Mutational analysis of an antibody Fv designed against an AbrB/MazE/SpoVT family protein

The starting design was an antibody Fv modelled against an AbrB/MazE/SpoVT family DNA-binding domain-containing protein from Methanosarcinales. Its heavy chain sat mainly over acidic loops of the target, and its light chain lay against helices. All structures and effects described here are computed predictions, plausible but unverified by measurement.

Target sequence: MVDNEVKDFINREDRDFRVCTSCSGPVLVPLDMARAKPSDIEIKVGDNTLFVSIVMARYTRRIHKSMLDQYMWLLENGQGCELD

Starting design: VH: EVQLQESGPSLVKPSQTLSLTCSVTGDPVTSGRGSWIRKFPGNKLEYMGYISKSGDTLYHPSLKSRISITRDTSKNQYYLQLNSVTTEDTATYYCARHPLEYWGQGTSVTVSS VL: DIVLTQSPATLSVTPGDSVSLSCRASQSLSFSLHWYQQKSHESPRLLIKYIKILESGIPSRFSGSGSGTDFTLSINSVETEDFGMYFCQQRLTDLVTFGGGTKLEIK

Predicted structure:
Amino acid sequence: MVDNEVKDFINREDRDFRVCTSCSGPVLVPLDMARAKPSDIEIKVGDNTLFVSIVMARYTRRIHKSMLDQYMWLLENGQGCELD
Amino acid sequence: EVQLQESGPSLVKPSQTLSLTCSVTGDPVTSGRGSWIRKFPGNKLEYMGYISKSGDTLYHPSLKSRISITRDTSKNQYYLQLNSVTTEDTATYYCARHPLEYWGQGTSVTVSS
Amino acid sequence: DIVLTQSPATLSVTPGDSVSLSCRASQSLSFSLHWYQQKSHESPRLLIKYIKILESGIPSRFSGSGSGTDFTLSINSVETEDFGMYFCQQRLTDLVTFGGGTKLEIK
């Protein structure tokens, strides 16, 4: 399930996104920061696709606003480790 | 990289239809939201509207009765049509791709008798 | 429509001065406030996204701050290439709007 604020963000940005793991936990990122994998779960959000890594799909039932907050933090502080 | 370039007439008479083309390279027009923006004399920017990946449109309310945004996927182009122009439509016209990171160079259009 | 009000309309400065440009929104924007620069005869260039995130290739003398309805673009030690127009932009809704602009000009 995807929080409405996350859906609205994806729609306004008009881009595909991926939910994956970072050093600080789950994060929502555009595909140029973390490529979609064939194993990802695909969720349609308007005209865009949200890809969810299989690791995250096993861990959570909900794509939470905090994953978007983590993306903002990552943009501000830089990518310190690989996203999975 | 997406690149965009506007083309069309630089002079249009009042009451005519302004027609502009945006040629896109580096990405299909169906892969992103294409937008039209204009800058008036005096440096005011107005977002005119968009065509979505699926072909749906949204227009600025003040233009809704006379604007049309379309595309041709085989030519990879966006189009702007603005009907019944007046001198107040004199502006530089830009096309852009969402999230408005990639802009064309702009084309200057004067509406004058 | 979300109205963005920029002030001042014109800012006349000498290279080396530090400046702040204001943008106020008619409603809260969350993080959906962005800044563009437009120099003469150029298209708009994205400087800052999401209030304070510098776009790649933008000098560190540029910074953004603010929240809610009040936002600021700061330029620390203005350089000659910085003169031109500055616009704030919101994308909270599908109908994108821009501020009226601030012209940064040499004194």

Numbering is sequential along each chain, and residues without a chain label belong to the target. Heavy-chain R33 and H98 met D14, while heavy-chain S52, K53 and S54 gathered around D47. Light-chain F31, Y50 and I53 covered a hydrophobic patch formed by F9, L68, M72 and L75, and light-chain K52, R91 and D94 made salt bridges with E76, E13 and R12, respectively. Each round was built on and compared with the baseline, the best design up to that point.

Round 1 combined heavy-chain S54G with light-chain T93H. The serine had hydrogen-bonded to D47, and the threonine had grazed R12. The pair appeared detrimental to predicted binding. Both new residues made only marginal contact, and heavy-chain D56 came near the similarly charged D47. Trading a hydrogen bond for repulsion may have contributed.

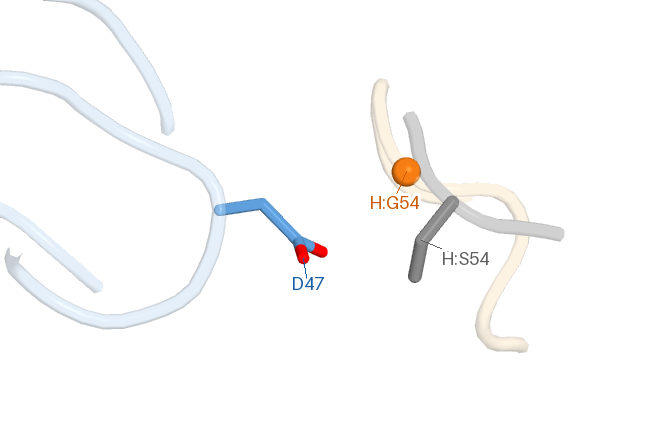
Heavy-chain S54G beside target D47, with the old side chain in gray, the new in orange and target residues in blue. Dashes in these pictures mark polar contacts in a single prediction; the text counts only contacts that most of the models share.

Round 2 introduced heavy-chain K53R in CDR-H2, where lysine had rested against D14 and D47 and hydrogen-bonded to N48. With this mutation applied, binding was predicted to be reduced. Arginine kept the N48 bond and formed a salt bridge with D16, but left D47, which heavy-chain D56 again approached. The new ion pair apparently did not offset the poorer fit around D47.

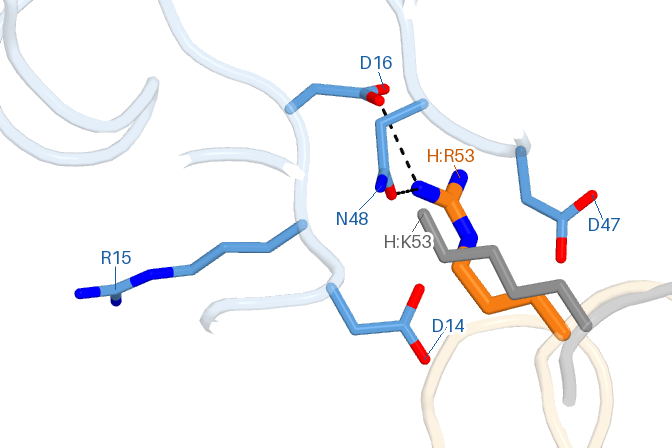
Heavy-chain K53R among target D14, D16, D47 and N48.

Round 3 paired heavy-chain K53S with light-chain Y50G. The lysine had spanned D14, D47 and N48, while the CDR-L2 tyrosine had covered F9, E13, M72 and L75 and hydrogen-bonded to E13. The computed call was that binding was sharply down. The antibody could not be placed reliably, plausibly because each chain had lost a large contacting side chain.

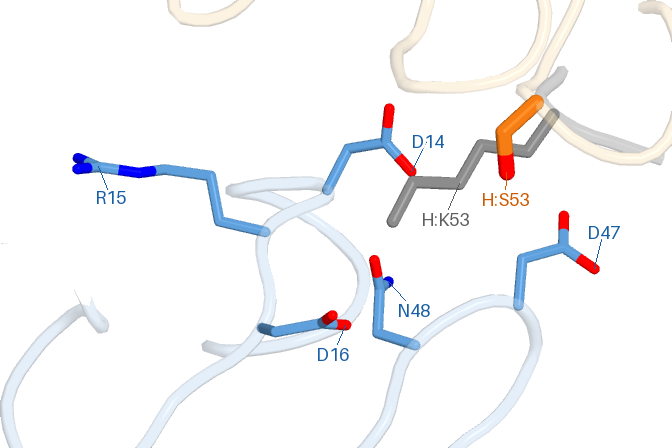
Heavy-chain K53S, laid onto the earlier design's pose, near target D14, D47 and N48.

Round 4 made heavy-chain R33L and light-chain R91G. The first arginine had hydrogen-bonded to the N11 backbone and held D14 through packing and its own backbone, and the second had paired with E13. Assuming the binder acquired both mutations, the complex was expected to be far less stable. No dependable arrangement emerged. Removing two positive charges facing the acidic E13 and D14 was a likely cause.

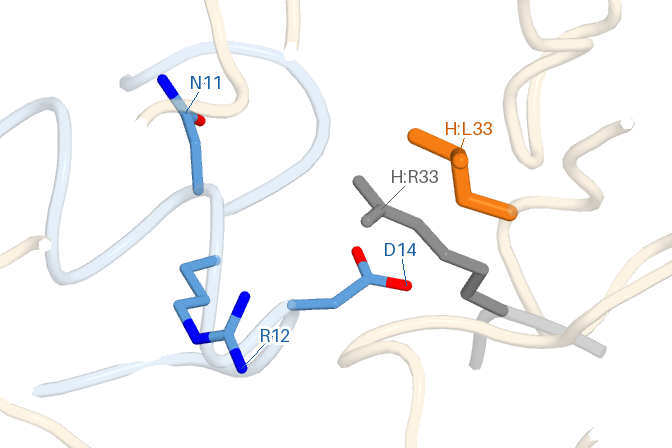
Heavy-chain R33L beside target N11, R12 and D14.

Round 5 tested heavy-chain K53S alone, shortening the side chain that had reached D14, D47 and N48. In the computational screen, it was predicted to weaken binding greatly. The binding geometry was uncertain, but this mutation alone sufficed for a large loss, suggesting that the site needed length, positive charge or both.

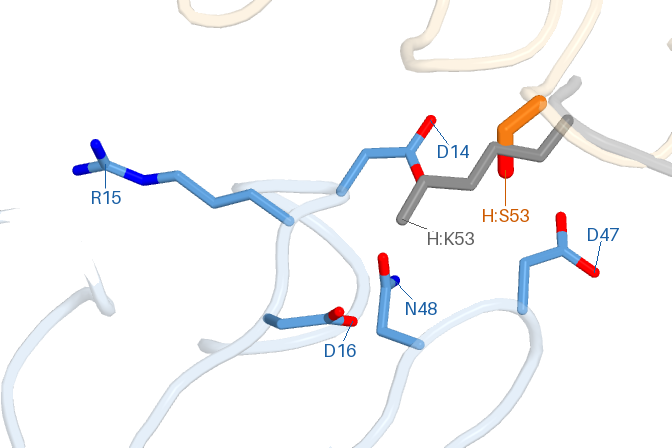
Heavy-chain K53S among target D14, D16, D47 and N48.

Round 6 joined heavy-chain S54D to light-chain L92R. The serine had hydrogen-bonded to D47, and the leucine backbone to R12. The variant was predicted to lose affinity. The backbone bond survived, but the new aspartate pressed against D47, with heavy-chain D56 also nearby. Crowded negative charges were a plausible cause, although the arginine's effect was not isolated.

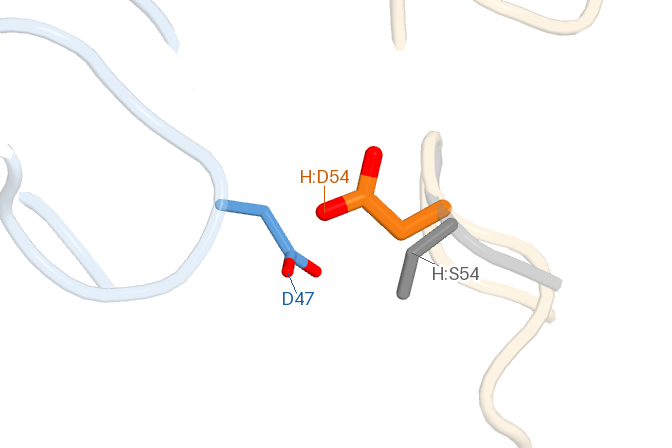
Heavy-chain S54D next to target D47.

Round 7 applied heavy-chain R33G and S54F, replacing the arginine at N11 and D14 and the serine at D47. Together they appeared highly detrimental to modelled binding. The complex had no well-defined structure. Glycine could not supply the arginine's side-chain contacts, nor phenylalanine the serine's hydroxyl, so either might have been responsible.

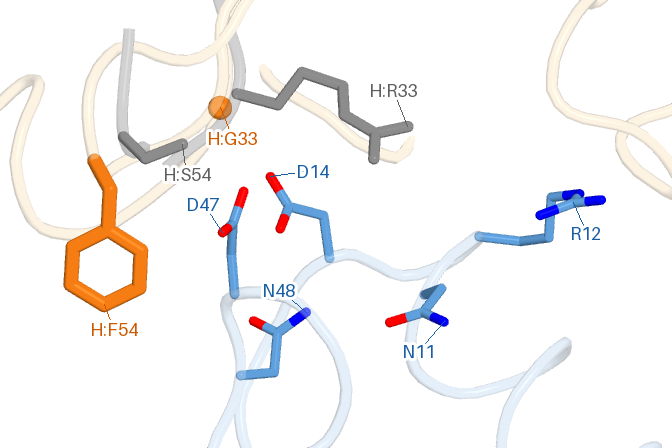
Heavy-chain R33G and S54F with target N11, D14, D47 and N48.

Round 8 introduced light-chain Y50F, removing the hydroxyl that had bonded to E13 from the ring lying over F9, M72 and L75. With this mutation applied, binding was predicted to be enhanced, and the variant became the baseline. Phenylalanine retained packing against all four residues, and heavy-chain K53 gained a salt bridge with D14. The largely nonpolar site probably suited a ring with no hydroxyl to strip of water.

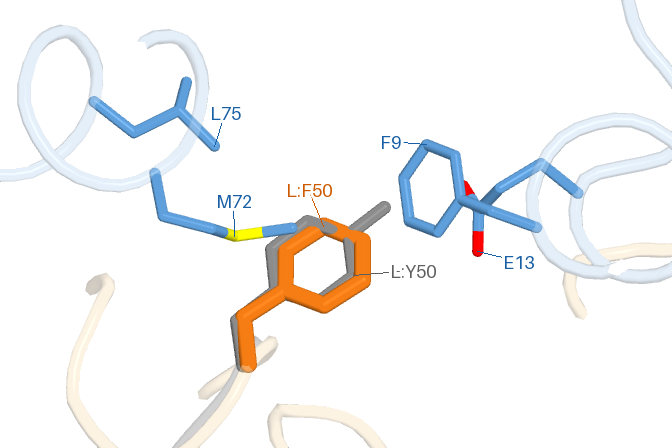
Light-chain Y50F against target F9, E13, M72 and L75.

Round 9 combined heavy-chain S52N with light-chain F50K. In the new baseline, the serine only brushed D47, whereas the phenylalanine covered the hydrophobic patch and E13. The prediction was that binding was steeply down. No trustworthy placement was found. Putting a charged lysine against nonpolar residues seemed the likelier problem, though the asparagine was not tested separately.

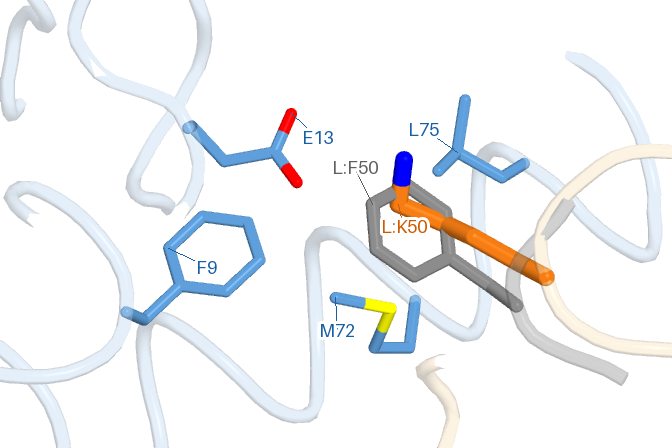
Light-chain F50K with target F9, E13, M72 and L75.

Round 10 made light-chain F31I in CDR-L1, whose ring rested on M72 in this baseline. Assuming the binder acquired it, the complex was expected to be less stable. Isoleucine touched both F9 and M72, so local packing did not explain the result. Elsewhere, heavy-chain R33 exchanged its hydrogen bonds to N11 and D14 for a D14 salt bridge, and heavy-chain K53 switched its salt bridge from D14 to D16. The branched side chain may have altered how the antibody was seated.

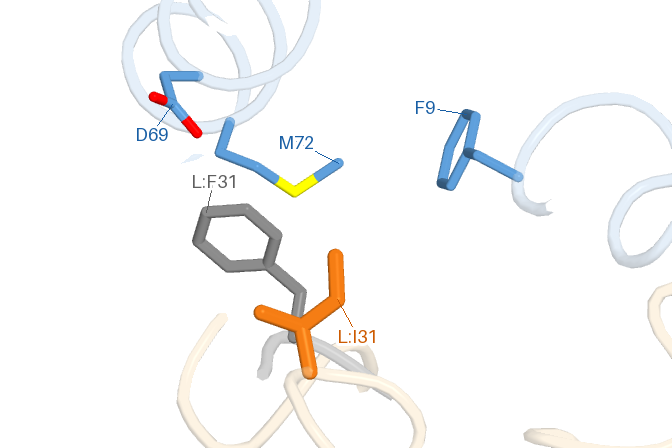
Light-chain F31I near target F9, D69 and M72.

Round 11 paired light-chain F50V and K52Y, changing the ring on the hydrophobic patch and the lysine paired with E76. The screen predicted that they would weaken binding severely. The new contacts could not be assigned with confidence. Valine probably covered too little of the patch, and tyrosine could not replace the salt bridge.

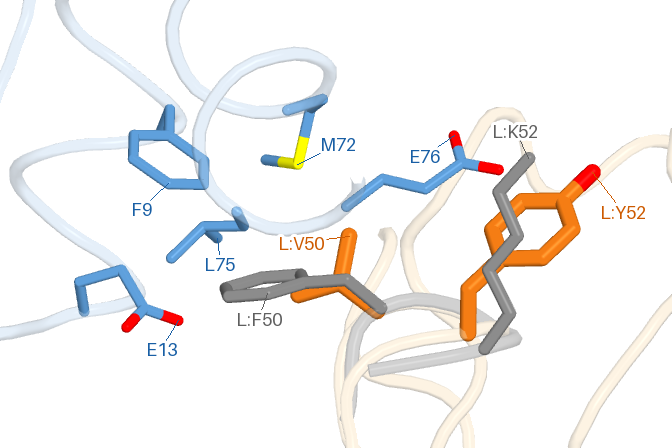
Light-chain F50V and K52Y, laid onto the earlier design's pose, with target F9, E13, M72, L75 and E76.

Round 12 introduced heavy-chain P28S and H98G. The CDR-H1 proline had made no lasting target contact, and the CDR-H3 histidine by then only skimmed R12 and D14. The variant was predicted to gain affinity, and both mutations were carried forward. Serine stayed clear of the target and glycine scarcely reached D14, while heavy-chain S52 regained its D47 hydrogen bond and heavy-chain K53 lost its D14 salt bridge. These contacts offered no clear explanation, though more flexible loops may have settled better.

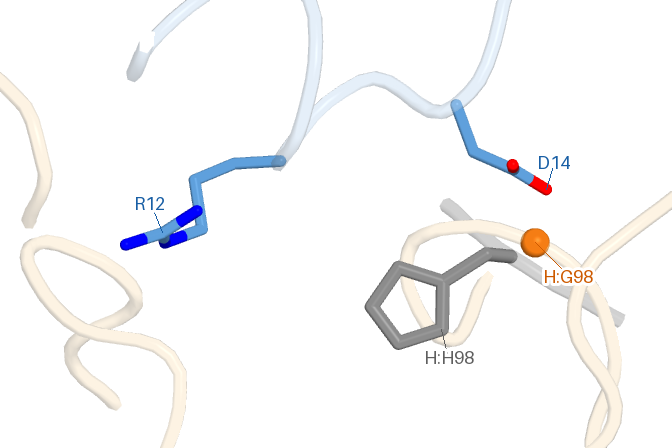
Heavy-chain H98G near target R12 and D14.

Round 13 repeated heavy-chain K53R on this baseline, where lysine still contacted D14, D47 and N48. The mutation appeared inconsequential for predicted binding, and lysine was retained. Arginine kept the D47 packing and N48 bond but gave up D14. The contrast with round 2 suggested that it was tolerated when the surrounding loops let it stay against D47.

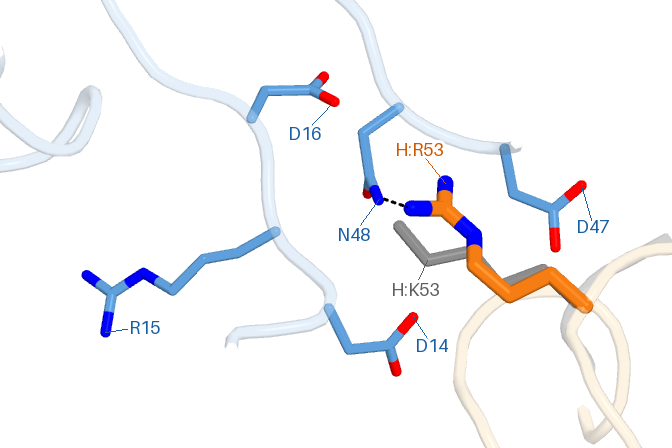
Heavy-chain K53R with target D14, D16, D47 and N48.

Round 14 combined heavy-chain R33N and P99G. The arginine had engaged N11 and D14, and the proline had leaned on E13. With both applied, computed binding was greatly reduced. Asparagine preserved the arginine's contacts, but glycine hardly met the target and the antibody shifted. Despite new bonds, including a salt bridge from heavy-chain E101 to R15, heavy-chain S52 lost D47, heavy-chain K53 lost D14 and light-chain F31 lost M72. The arginine's charge, the proline's rigidity or both may have maintained the original orientation.

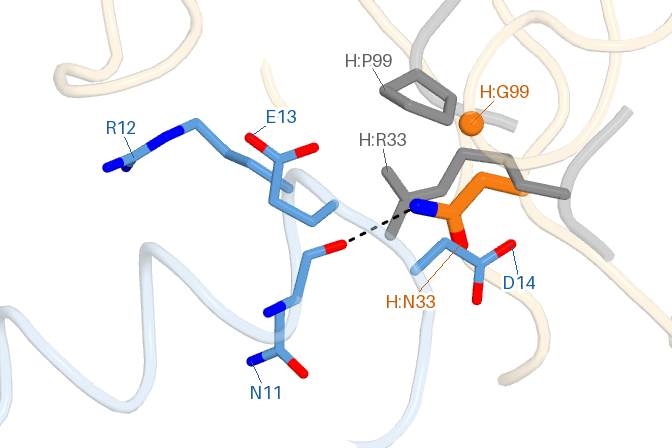
Heavy-chain R33N and P99G beside target N11, R12, E13 and D14.

Round 15 made light-chain K52H and D94Y, at residues that had formed salt bridges with E76 and R12, respectively. The computed call was that binding was down. Histidine still lay against E76 and tyrosine against N11 and R12, but both bridges disappeared, as did the packing of light-chain F50 against E13. Neutral contact seemed a poor substitute for complementary charge.

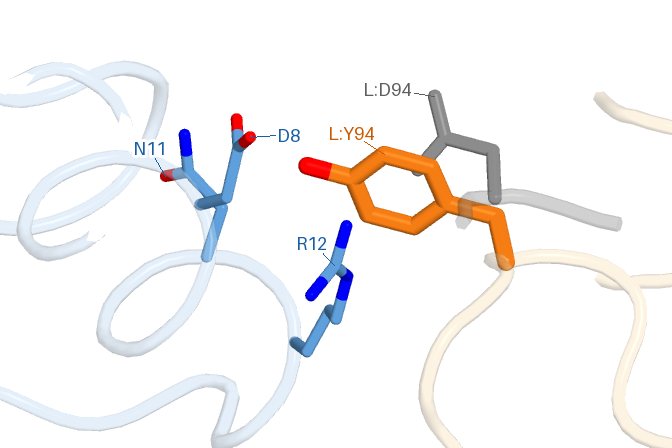
Light-chain D94Y near target D8, N11 and R12.

Round 16 paired light-chain L92Q and D94Y in CDR-L3, where the leucine had lightly touched R12 and the aspartate had formed an ion pair with it. Assuming both were acquired, the modelled complex was less stable. The glutamine backbone hydrogen-bonded to R12, and tyrosine rested against it. As in round 15, the missing R12 salt bridge was a likely factor, although light-chain D94Y was never tested alone.

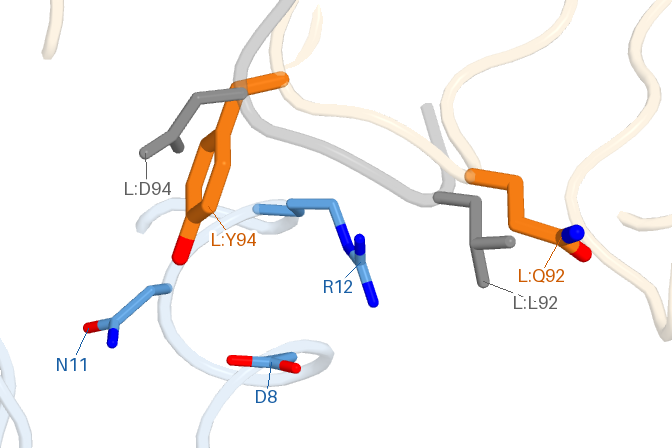
Light-chain D94Y and L92Q with target D8, N11 and R12.

Round 17 introduced light-chain S30D and F31Y. The serine had lacked a consistent partner, and the phenylalanine in this baseline covered F9, L68 and M72. In the computational screen, the pair was predicted to strengthen binding, and both were kept. Aspartate formed a salt bridge with K65, while tyrosine left F9 and L68, stayed on M72, and packed against and hydrogen-bonded to D69. Either or both of these polar contacts at the rim of the patch could have provided the gain.

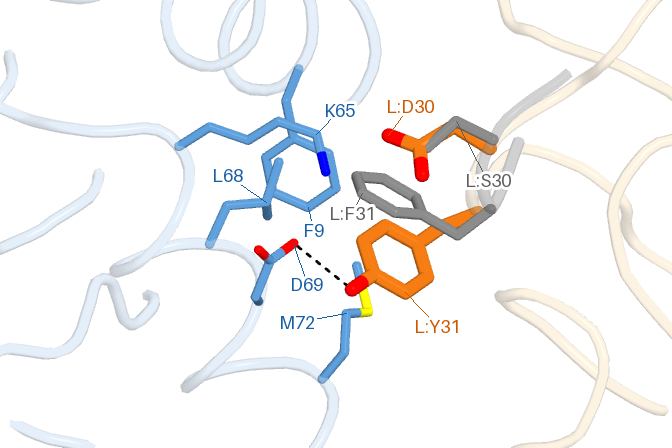
Light-chain F31Y and S30D with target F9, K65, L68, D69 and M72.

The round 17 variant was the best design overall and was predicted to bind far better than the start. It carried heavy-chain P28S and H98G and light-chain S30D, F31Y and Y50F.

Final design: VH: EVQLQESGPSLVKPSQTLSLTCSVTGDSVTSGRGSWIRKFPGNKLEYMGYISKSGDTLYHPSLKSRISITRDTSKNQYYLQLNSVTTEDTATYYCARGPLEYWGQGTSVTVSS VL: DIVLTQSPATLSVTPGDSVSLSCRASQSLDYSLHWYQQKSHESPRLLIKFIKILESGIPSRFSGSGSGTDFTLSINSVETEDFGMYFCQQRLTDLVTFGGGTKLEIK

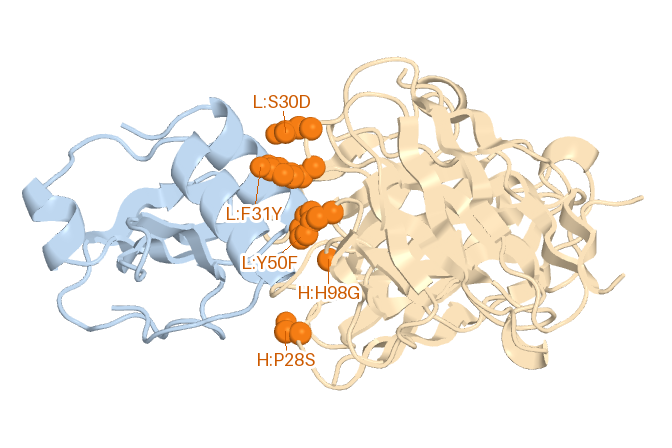
The whole final complex, with the target in pale blue, the binder in pale orange and side chains that differ from the start as orange spheres.

Overall, the predictions favored aromatic cover for the hydrophobic patch, bordered by complementary charges. Phenylalanine was preferred at light-chain position 50, over F9, M72 and L75, and tyrosine at light-chain 31 did well together with aspartate at light-chain 30, facing D69 and K65. The best design kept positive residues at light-chain 52 and 91 for E76 and E13, and a negative one at light-chain 94 for R12. At the acidic loops, the predictions favored long, positive side chains at heavy-chain 33 and 53 and small hydrogen-bond donors at heavy-chain 52 and 54, supported by serine, glycine and proline at heavy-chain 28, 98 and 99. They disfavored shortening the basic residues, adding negative charge beside D47, replacing the rings with smaller or charged side chains, and trading salt bridges for packing. Only the preferences at heavy-chain 53 and light-chain 31 and 50 had support from single mutations, and the rest were inferred from pairs.